User: Here is the target, an HPA2-like acetyltransferase from Collimonas: MQALEFRSATTADLPFLIALRHATMSEHLARVNAARDEASQLARVLAQFEHARIVAIGGQDAGLLKAYREQDRWYIAQIQIAPQFQGQGLGRAIIENVLEQAAREQLPTALKVLTGNPARRLYEALGFKEISQEDAEHLMVCWPGQRGK
And the starting minibinder, of 92 residues: MSKKELKEVYKRLFKILKKIFKILEKILKKGEGEEPKTLRFKSGEWEFKVIVRGEKDFDFYMNGVLILSNFRAFKGMVEDFEERLKEEEKKQ

Co-folded model of the target and the binder:
């Protein structure tokens, strides 16, 4: 697998990020969230934008990572991978990059996953364990000593 | 959304963000250390909220979503929009 490259997102990346959001949002999820307009979708693309990084492979923009350090943990807010790059282990590699950073700082990494989201299997394989649930959101945490367990 | 519609959304967003930026510059010039100021703006279906005490104690929301948490990042976003819109106008 070619090396991943990360760069800070800028407003020049918005066309890519809007298209990425459309391509990764299922038609079923879009219907459940009905009545959202393009301006409200734009606000979600811009969410936590200072922490948004473009993920590239082989010189091609392939995805989005939103992750940042909080007081006592790293938090992964969002990962999106363009469909043509899915199934190549990129999701795992992106999360491992964050886990490595967090481990250097001796911090856990946290994320939330929705009930039924198949990505949960990947998080568990990387050593994430559920610590709480609020509605359909499951909070999962990986400590540096638990990676890969 | 068409490419033309997206450009109009960008122009409208830049206009309101630049207005907010100018107001924030004035607030920050008068000094840090005062009580936090909460500012609210609307542009059609967009609602903005800014909570500001200083350059590093700053939260900017759009439709209830936290967009940025420091003024330097906000300034950078406004400048990025301005530069891109100028480039698009030259292509027209």
């Amino acid at each position: 697998m070619q090396a991943l490259e990360f760069r800070s997102a800028t407003t020049a990346d918005l066309p890519f990020l809007i298209a990425l959001r459309h391509a990764t949002m299922s038609e079923h999820l879009a219907r459940v969230n009905a009545a959202r307009d393009e301006a409200s979708q734009l606000a979600r693309v811009l969410a936590q934008f200072e922490h948004a990084r473009i993920v590239a492979i082989g010189g091609q923009d392939a995805g989005l990572l939103k992750a940042y350090r909080e007081q006592d943990r790293w938090y992964i807010a969002q990962i999106q991978i363009a469909p043509q790059f899915q199934g190549q282990g990129l999701g795992r590699a992106i999360i491992e990059n964050v886990l490595e950073q967090a481990a250097r700082e001796q911090l856990p990494t946290a994320l939330k996953v929705l009930t039924g989201n198949p990505a949960r299997r990947l998080y568990e394989a990387l050593g994430f364990k559920e610590i709480s649930q609020e509605d359909a959101e499951h909070l999962m945490v990986c400590w540096p000593g638990q990676r890969g367990k | 959304m068409s490419k033309k519609e997206l450009k109009e959304v960008y122009k409208r967003l830049f206009k309101i963000l630049k207005k907010i930026f100018k107001i924030l510059e004035k607030i920050l010039k008068k000094g840090e250390g005062e009580e936090p100021k909460t500012l609210r703006f609307k542009s059609g279906e967009w609602e903005f909220k800014v909570i500001v005490r200083g350059e590093k104690d700053f939260d900017f929301y759009m439709n209830g979503v936290l967009i940025l948490s420091n003024f330097r990042a906000f300034k950078g976003m406004v400048e990025d929009f301005e530069e891109r819109l100028k480039e698009e106008e030259k292509k027209q």
How does it sit?

Model: The binder's fourth strand makes backbone hydrogen bonds with target Gln48 and Phe49. Its second helix rests against target Thr11, Ala12 and Leu14, while its Trp46 and Met62 meet the target helix bearing Ala39, Leu42 and Ala43. All structures and outcomes here are computed, not measured.

User: Each step swaps binder residues in the incumbent, the best design so far. First, Trp46 to Val and Ser69 to His?

Model: Trp46 lies against target Ala39 and Leu42, and Ser69 hydrogen-bonds to target Glu50. The pair is expected to hurt badly, leaving no reliable pose. Lost bulk or disrupted hydrogen bonds could be responsible.

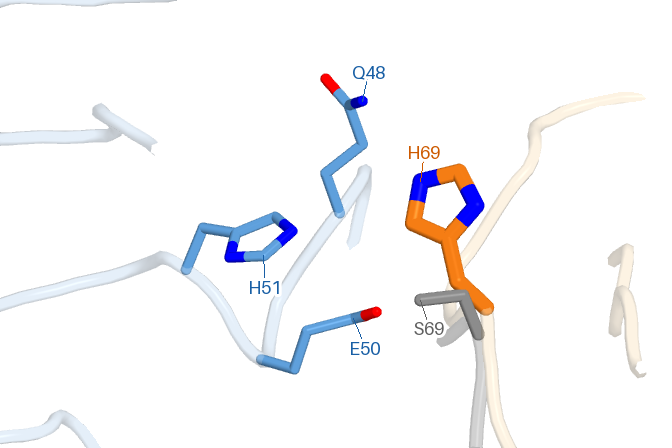
Ser69 to His near target Gln48, Glu50 and His51, with the old side chain gray, the new orange and target residues blue. Each close-up shows one of several predicted models, with close polar atoms joined by dashes; only those that persist from model to model count as bonds in the text.

User: Leu6 to Val with Leu13 to Phe?

Model: In the binder's first helix, Leu6 has no steady target contact and Leu13 grazes target Leu42 and Leu46. Together the swaps are expected to hurt greatly. The binder's placement becomes uncertain, which such sparse contacts don't explain.

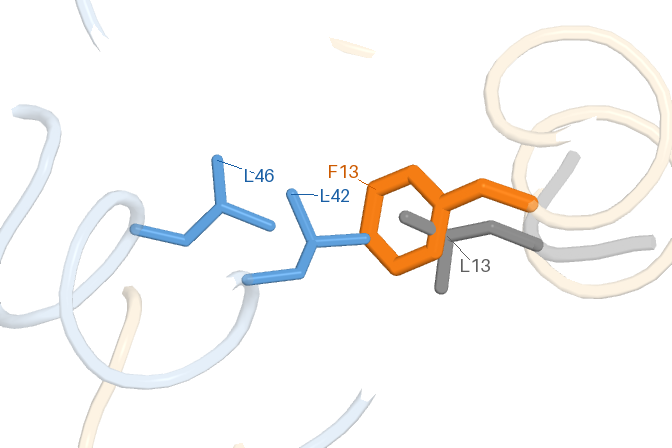
Leu13 to Phe beside target Leu42 and Leu46.

User: Trp46 to Phe with Arg84 to Ile?

Model: Trp46 covers target Ala39 and Leu42; Arg84, in the second helix, lies along target Thr11 and Ala12. Expect this to hurt considerably. Phe keeps only Ala39 and Ile only Thr11, so either shorter reach might matter.

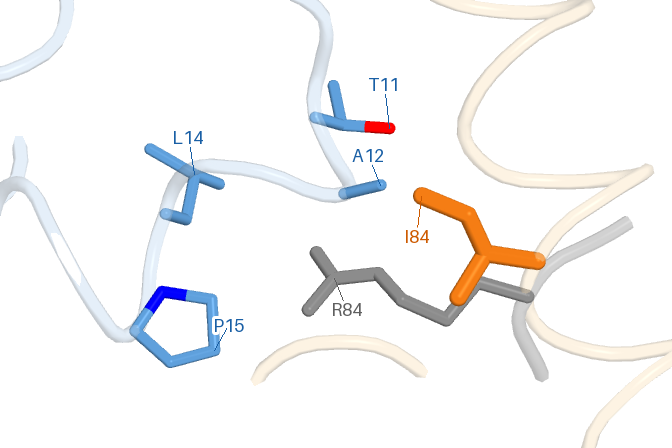
Arg84 to Ile near target Thr11, Ala12, Leu14 and Pro15.

User: Met1 to Arg and Ile67 to Leu?

Model: Met1 brushes target Glu38. Ile67 touches target Ala43 and Leu46 and makes backbone bonds to Gln48 and Phe49. Little difference is expected, so the incumbent stays. Arg still only brushes Glu38, and Leu loses Ala43 but keeps Leu46 and the backbone bonds, which may matter more.

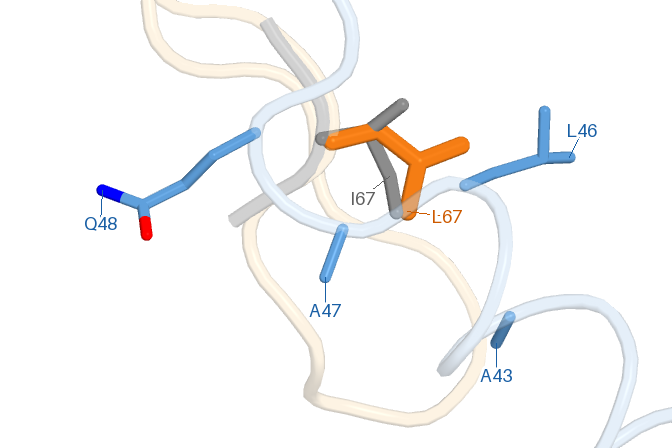
Ile67 to Leu among target Ala43, Leu46, Ala47 and Gln48.

User: Arg84 to His alone?

Model: This replaces the side chain lying along target Thr11 and Ala12, and is expected to hurt severely. No dependable pose emerges. His probably lacks the reach and steady positive charge of Arg.

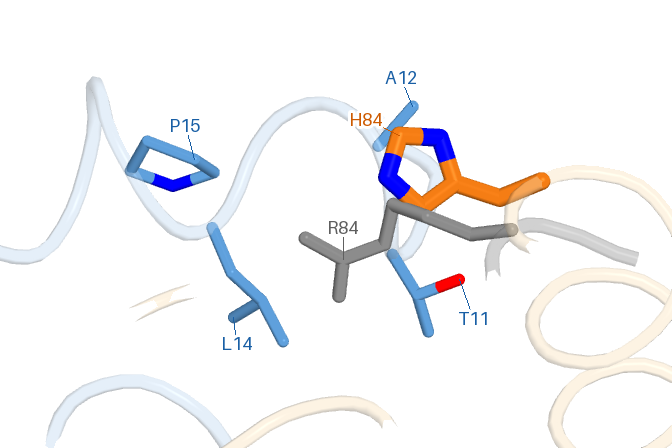
Arg84 to His beside target Thr11, Ala12, Leu14 and Pro15.

User: Ser69 to Lys with Arg84 to Leu?

Model: Ser69 bonds to target Glu50, and Arg84 meets target Thr11 and Ala12. The combination is expected to hurt a great deal, with no settled pose. Lys could in principle pair with Glu50, but may be too long here, and losing Arg84 could suffice anyway.

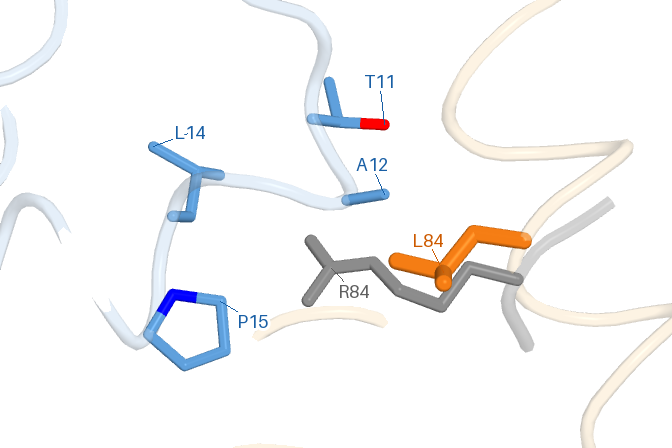
Arg84 to Leu near target Thr11, Ala12, Leu14 and Pro15.

User: Leu6 to Ala?

Model: Leu6 has no consistent hold on the target. Trimming it is expected to hurt badly. Ala has none either, so contacts offer no explanation; perhaps Leu's bulk, also reduced by Val earlier, supports the binder's fold.

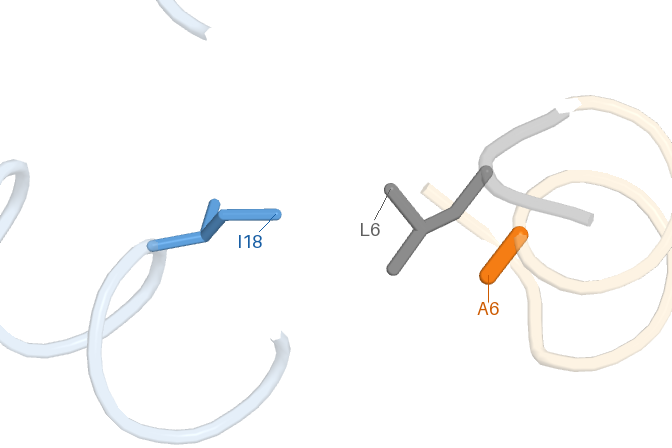
Leu6 to Ala near target Ile18.

User: Leu68 to Tyr and Asp80 to Asn?

Model: Leu68, on the fourth strand, contacts target Phe49 and Glu50, while Asp80, in the second helix, touches target Thr11. These swaps are expected to hurt heavily, and the pose becomes unreliable. Added bulk or lost charge might be the cause.

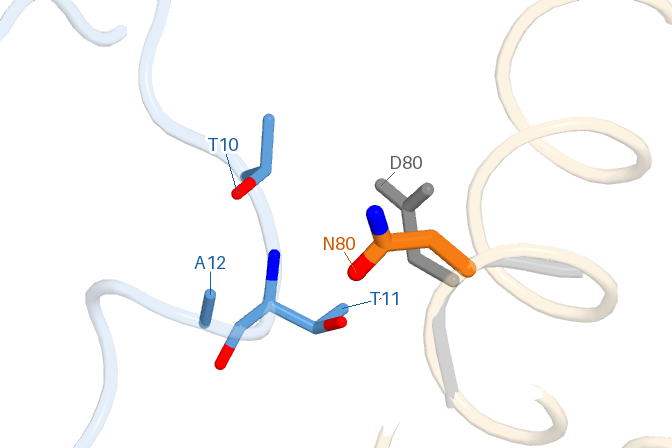
Asp80 to Asn near target Thr10, Thr11 and Ala12, with the variant laid onto the earlier design's pose.

User: And Asp80 to Asn by itself?

Model: Only the residue against target Thr11 changes. That alone is expected to hurt greatly, again without a trustworthy pose. Asn is nearly the same size, suggesting that Asp's charge or hydrogen-bond acceptance matters.

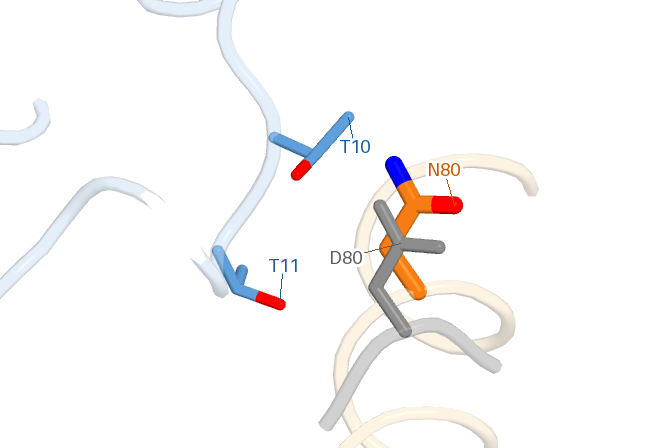
Asp80 to Asn beside target Thr10 and Thr11.

User: Tyr10 to Leu?

Model: Tyr10, in the first helix, skims target Leu14 and Pro15. This swap is expected to help, and joins the incumbent. Leu settles against both, probably because a compact hydrophobic side chain fits that nonpolar patch better. Binder Phe81 gains a backbone hydrogen bond to target Thr11 but loses Leu14, while binder Ile67 and Leu68 lose target Ala43 and Phe49, respectively.

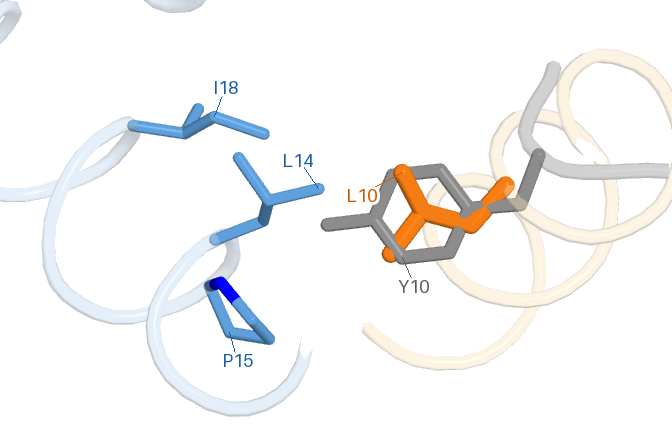
Tyr10 to Leu near target Leu14, Pro15 and Ile18.

User: Met62 to Tyr with Asn63 to Leu?

Model: Met62, on the third strand, now rests on target Leu42 and Ala43; neighboring Asn63 grazes target Ala39, Ser40 and Ala43. Expect the pair to hurt badly. No clear pose remains, possibly because Tyr crowds the target helix or Leu removes a useful polar group.

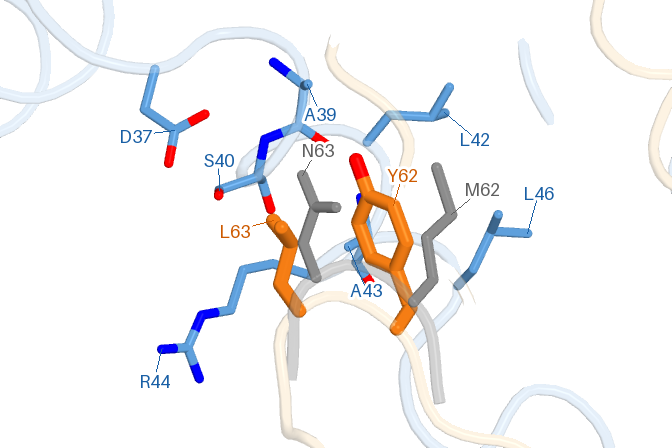
Met62 to Tyr and Asn63 to Leu along target Ala39, Ser40, Leu42 and Ala43, with the variant laid onto the earlier design's pose.

User: Just Asn63 to Phe?

Model: Asn63 has only those light contacts with target Ala39, Ser40 and Ala43. Replacing it is expected to hurt sharply, leaving the placement unresolved. Like Leu, Phe is hydrophobic, so this loop position may need a small polar residue.

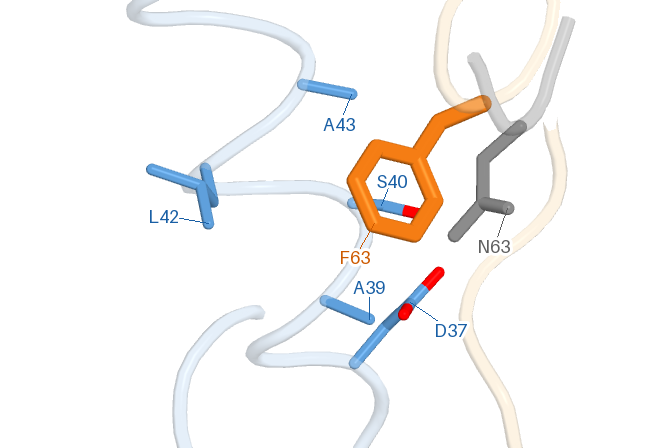
Asn63 to Phe near target Asp37, Ala39, Ser40, Leu42 and Ala43, with the variant laid onto the earlier design's pose.

User: Leu68 to Lys?

Model: Leu68 now contacts just target Glu50. The swap is expected to hurt substantially. Despite the opposite charges, no convincing pose forms. With the earlier Tyr variant, this hints that Leu's shape and nonpolar character suit the strand.

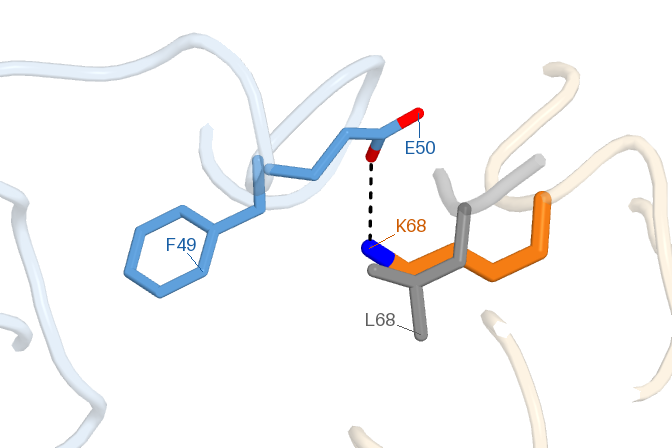
Leu68 to Lys beside target Phe49 and Glu50.

User: Val9 to Tyr with Trp46 to Phe?

Model: Val9, in the first helix, just reaches target Leu42; Trp46 sits on target Ala39 and Leu42. Together they are expected to help, and both enter the incumbent. Tyr lies against target Glu38, while Phe keeps only Ala39. Binder Leu6 gains target Ile18, Leu10 loses target Pro15, and binder Glu45 meets target Asp37 despite their like charges. Broader contact from the first helix may explain the gain, though neither swap can be credited alone.

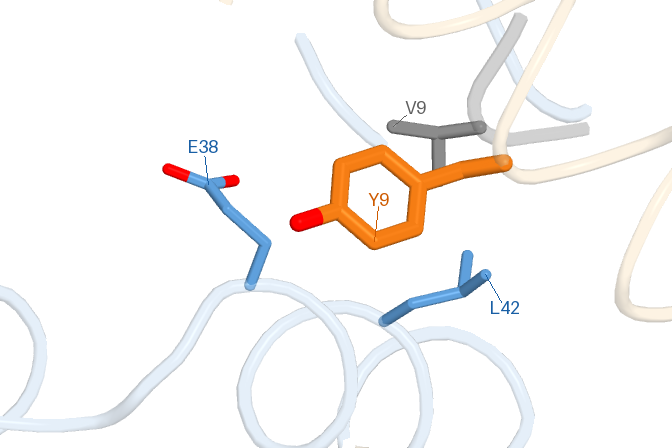
Val9 to Tyr near target Glu38 and Leu42.

User: Leu66 to Asn?

Model: Leu66 bonds backbone to backbone with target Gln48. The expected effect is about neutral, and the incumbent stands. Asn keeps that bond, which probably makes the side chain secondary, although binder Asp80 loses contact with target Thr10.

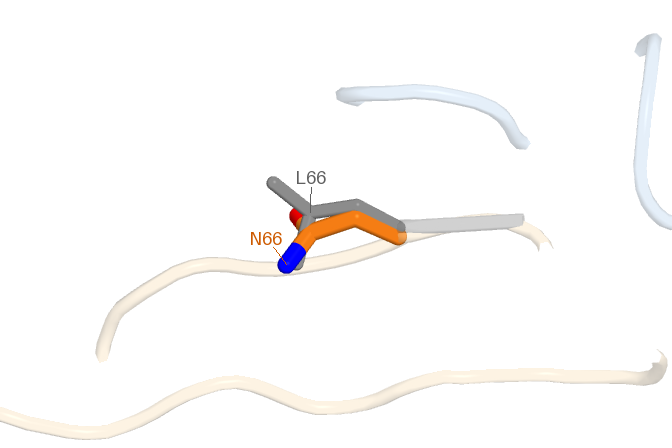
Leu66 to Asn, with no target residue close enough to draw.

User: Phe46 to Leu with Arg84 to His?

Model: Phe46 touches target Ala39, while Arg84 lies along target Thr11 and Ala12 and now hydrogen-bonds to Thr11. This is expected to hurt greatly. Leu retains Ala39, but His keeps only Ala12. Given His's earlier result alone, losing Thr11 is the likelier cause.

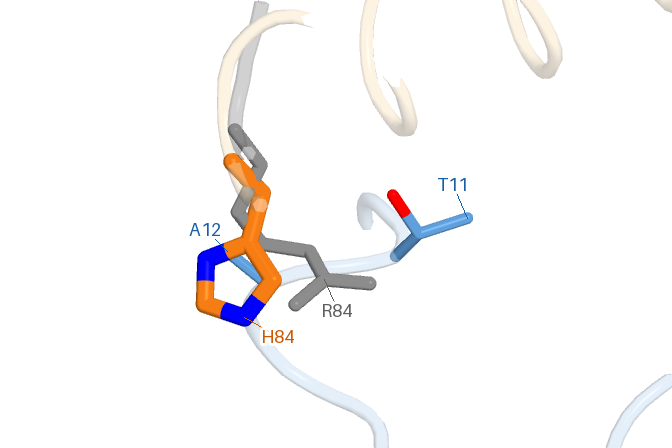
Arg84 to His beside target Thr11 and Ala12.

User: Which design comes out best overall?

Model: The one carrying Val9 to Tyr, Tyr10 to Leu and Trp46 to Phe: MSKKELKEYLKRLFKILKKIFKILEKILKKGEGEEPKTLRFKSGEFEFKVIVRGEKDFDFYMNGVLILSNFRAFKGMVEDFEERLKEEEKKQ
It is predicted to bind far better than the start, with a confidently modelled interface.

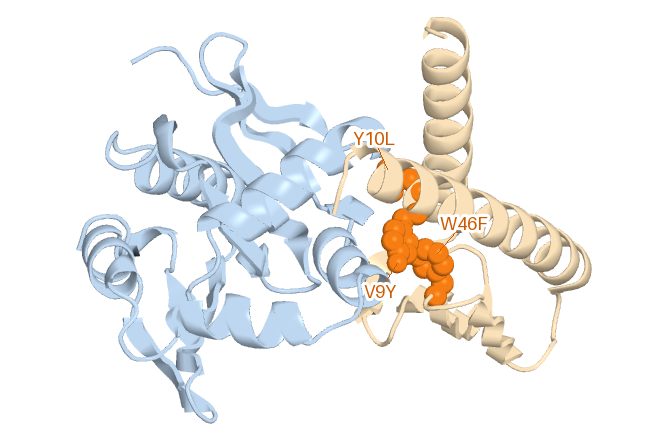
The whole final complex, target pale blue and binder pale orange, with side chains that differ from the start as orange spheres.

User: So what does this target want from a binder?

Model: The predictions favor a strand whose positions 66 and 67 bond to the backbone of target Gln48 and Phe49, with some freedom in those side chains, followed by Leu68 and a small hydrogen-bonding Ser69 at target Glu50. At target Thr11, they favor charged hydrogen-bonding partners, binder Asp80 and Arg84.

Along the target helix from Glu38 to Leu46, the favored design offers flexible, nonpolar Met62, polar Asn63 bonding to target Ser40, and the aromatics Tyr9 and Phe46, supported only as a pair. Compact, hydrophobic Leu10 suits target Leu14, and Leu6 lies against target Pro15 and Ile18.

The predictions argue against shrinking binder Leu6, neutralizing Asp80, shortening Arg84, making position 63 hydrophobic, or placing Lys at 68 merely because target Glu50 is nearby.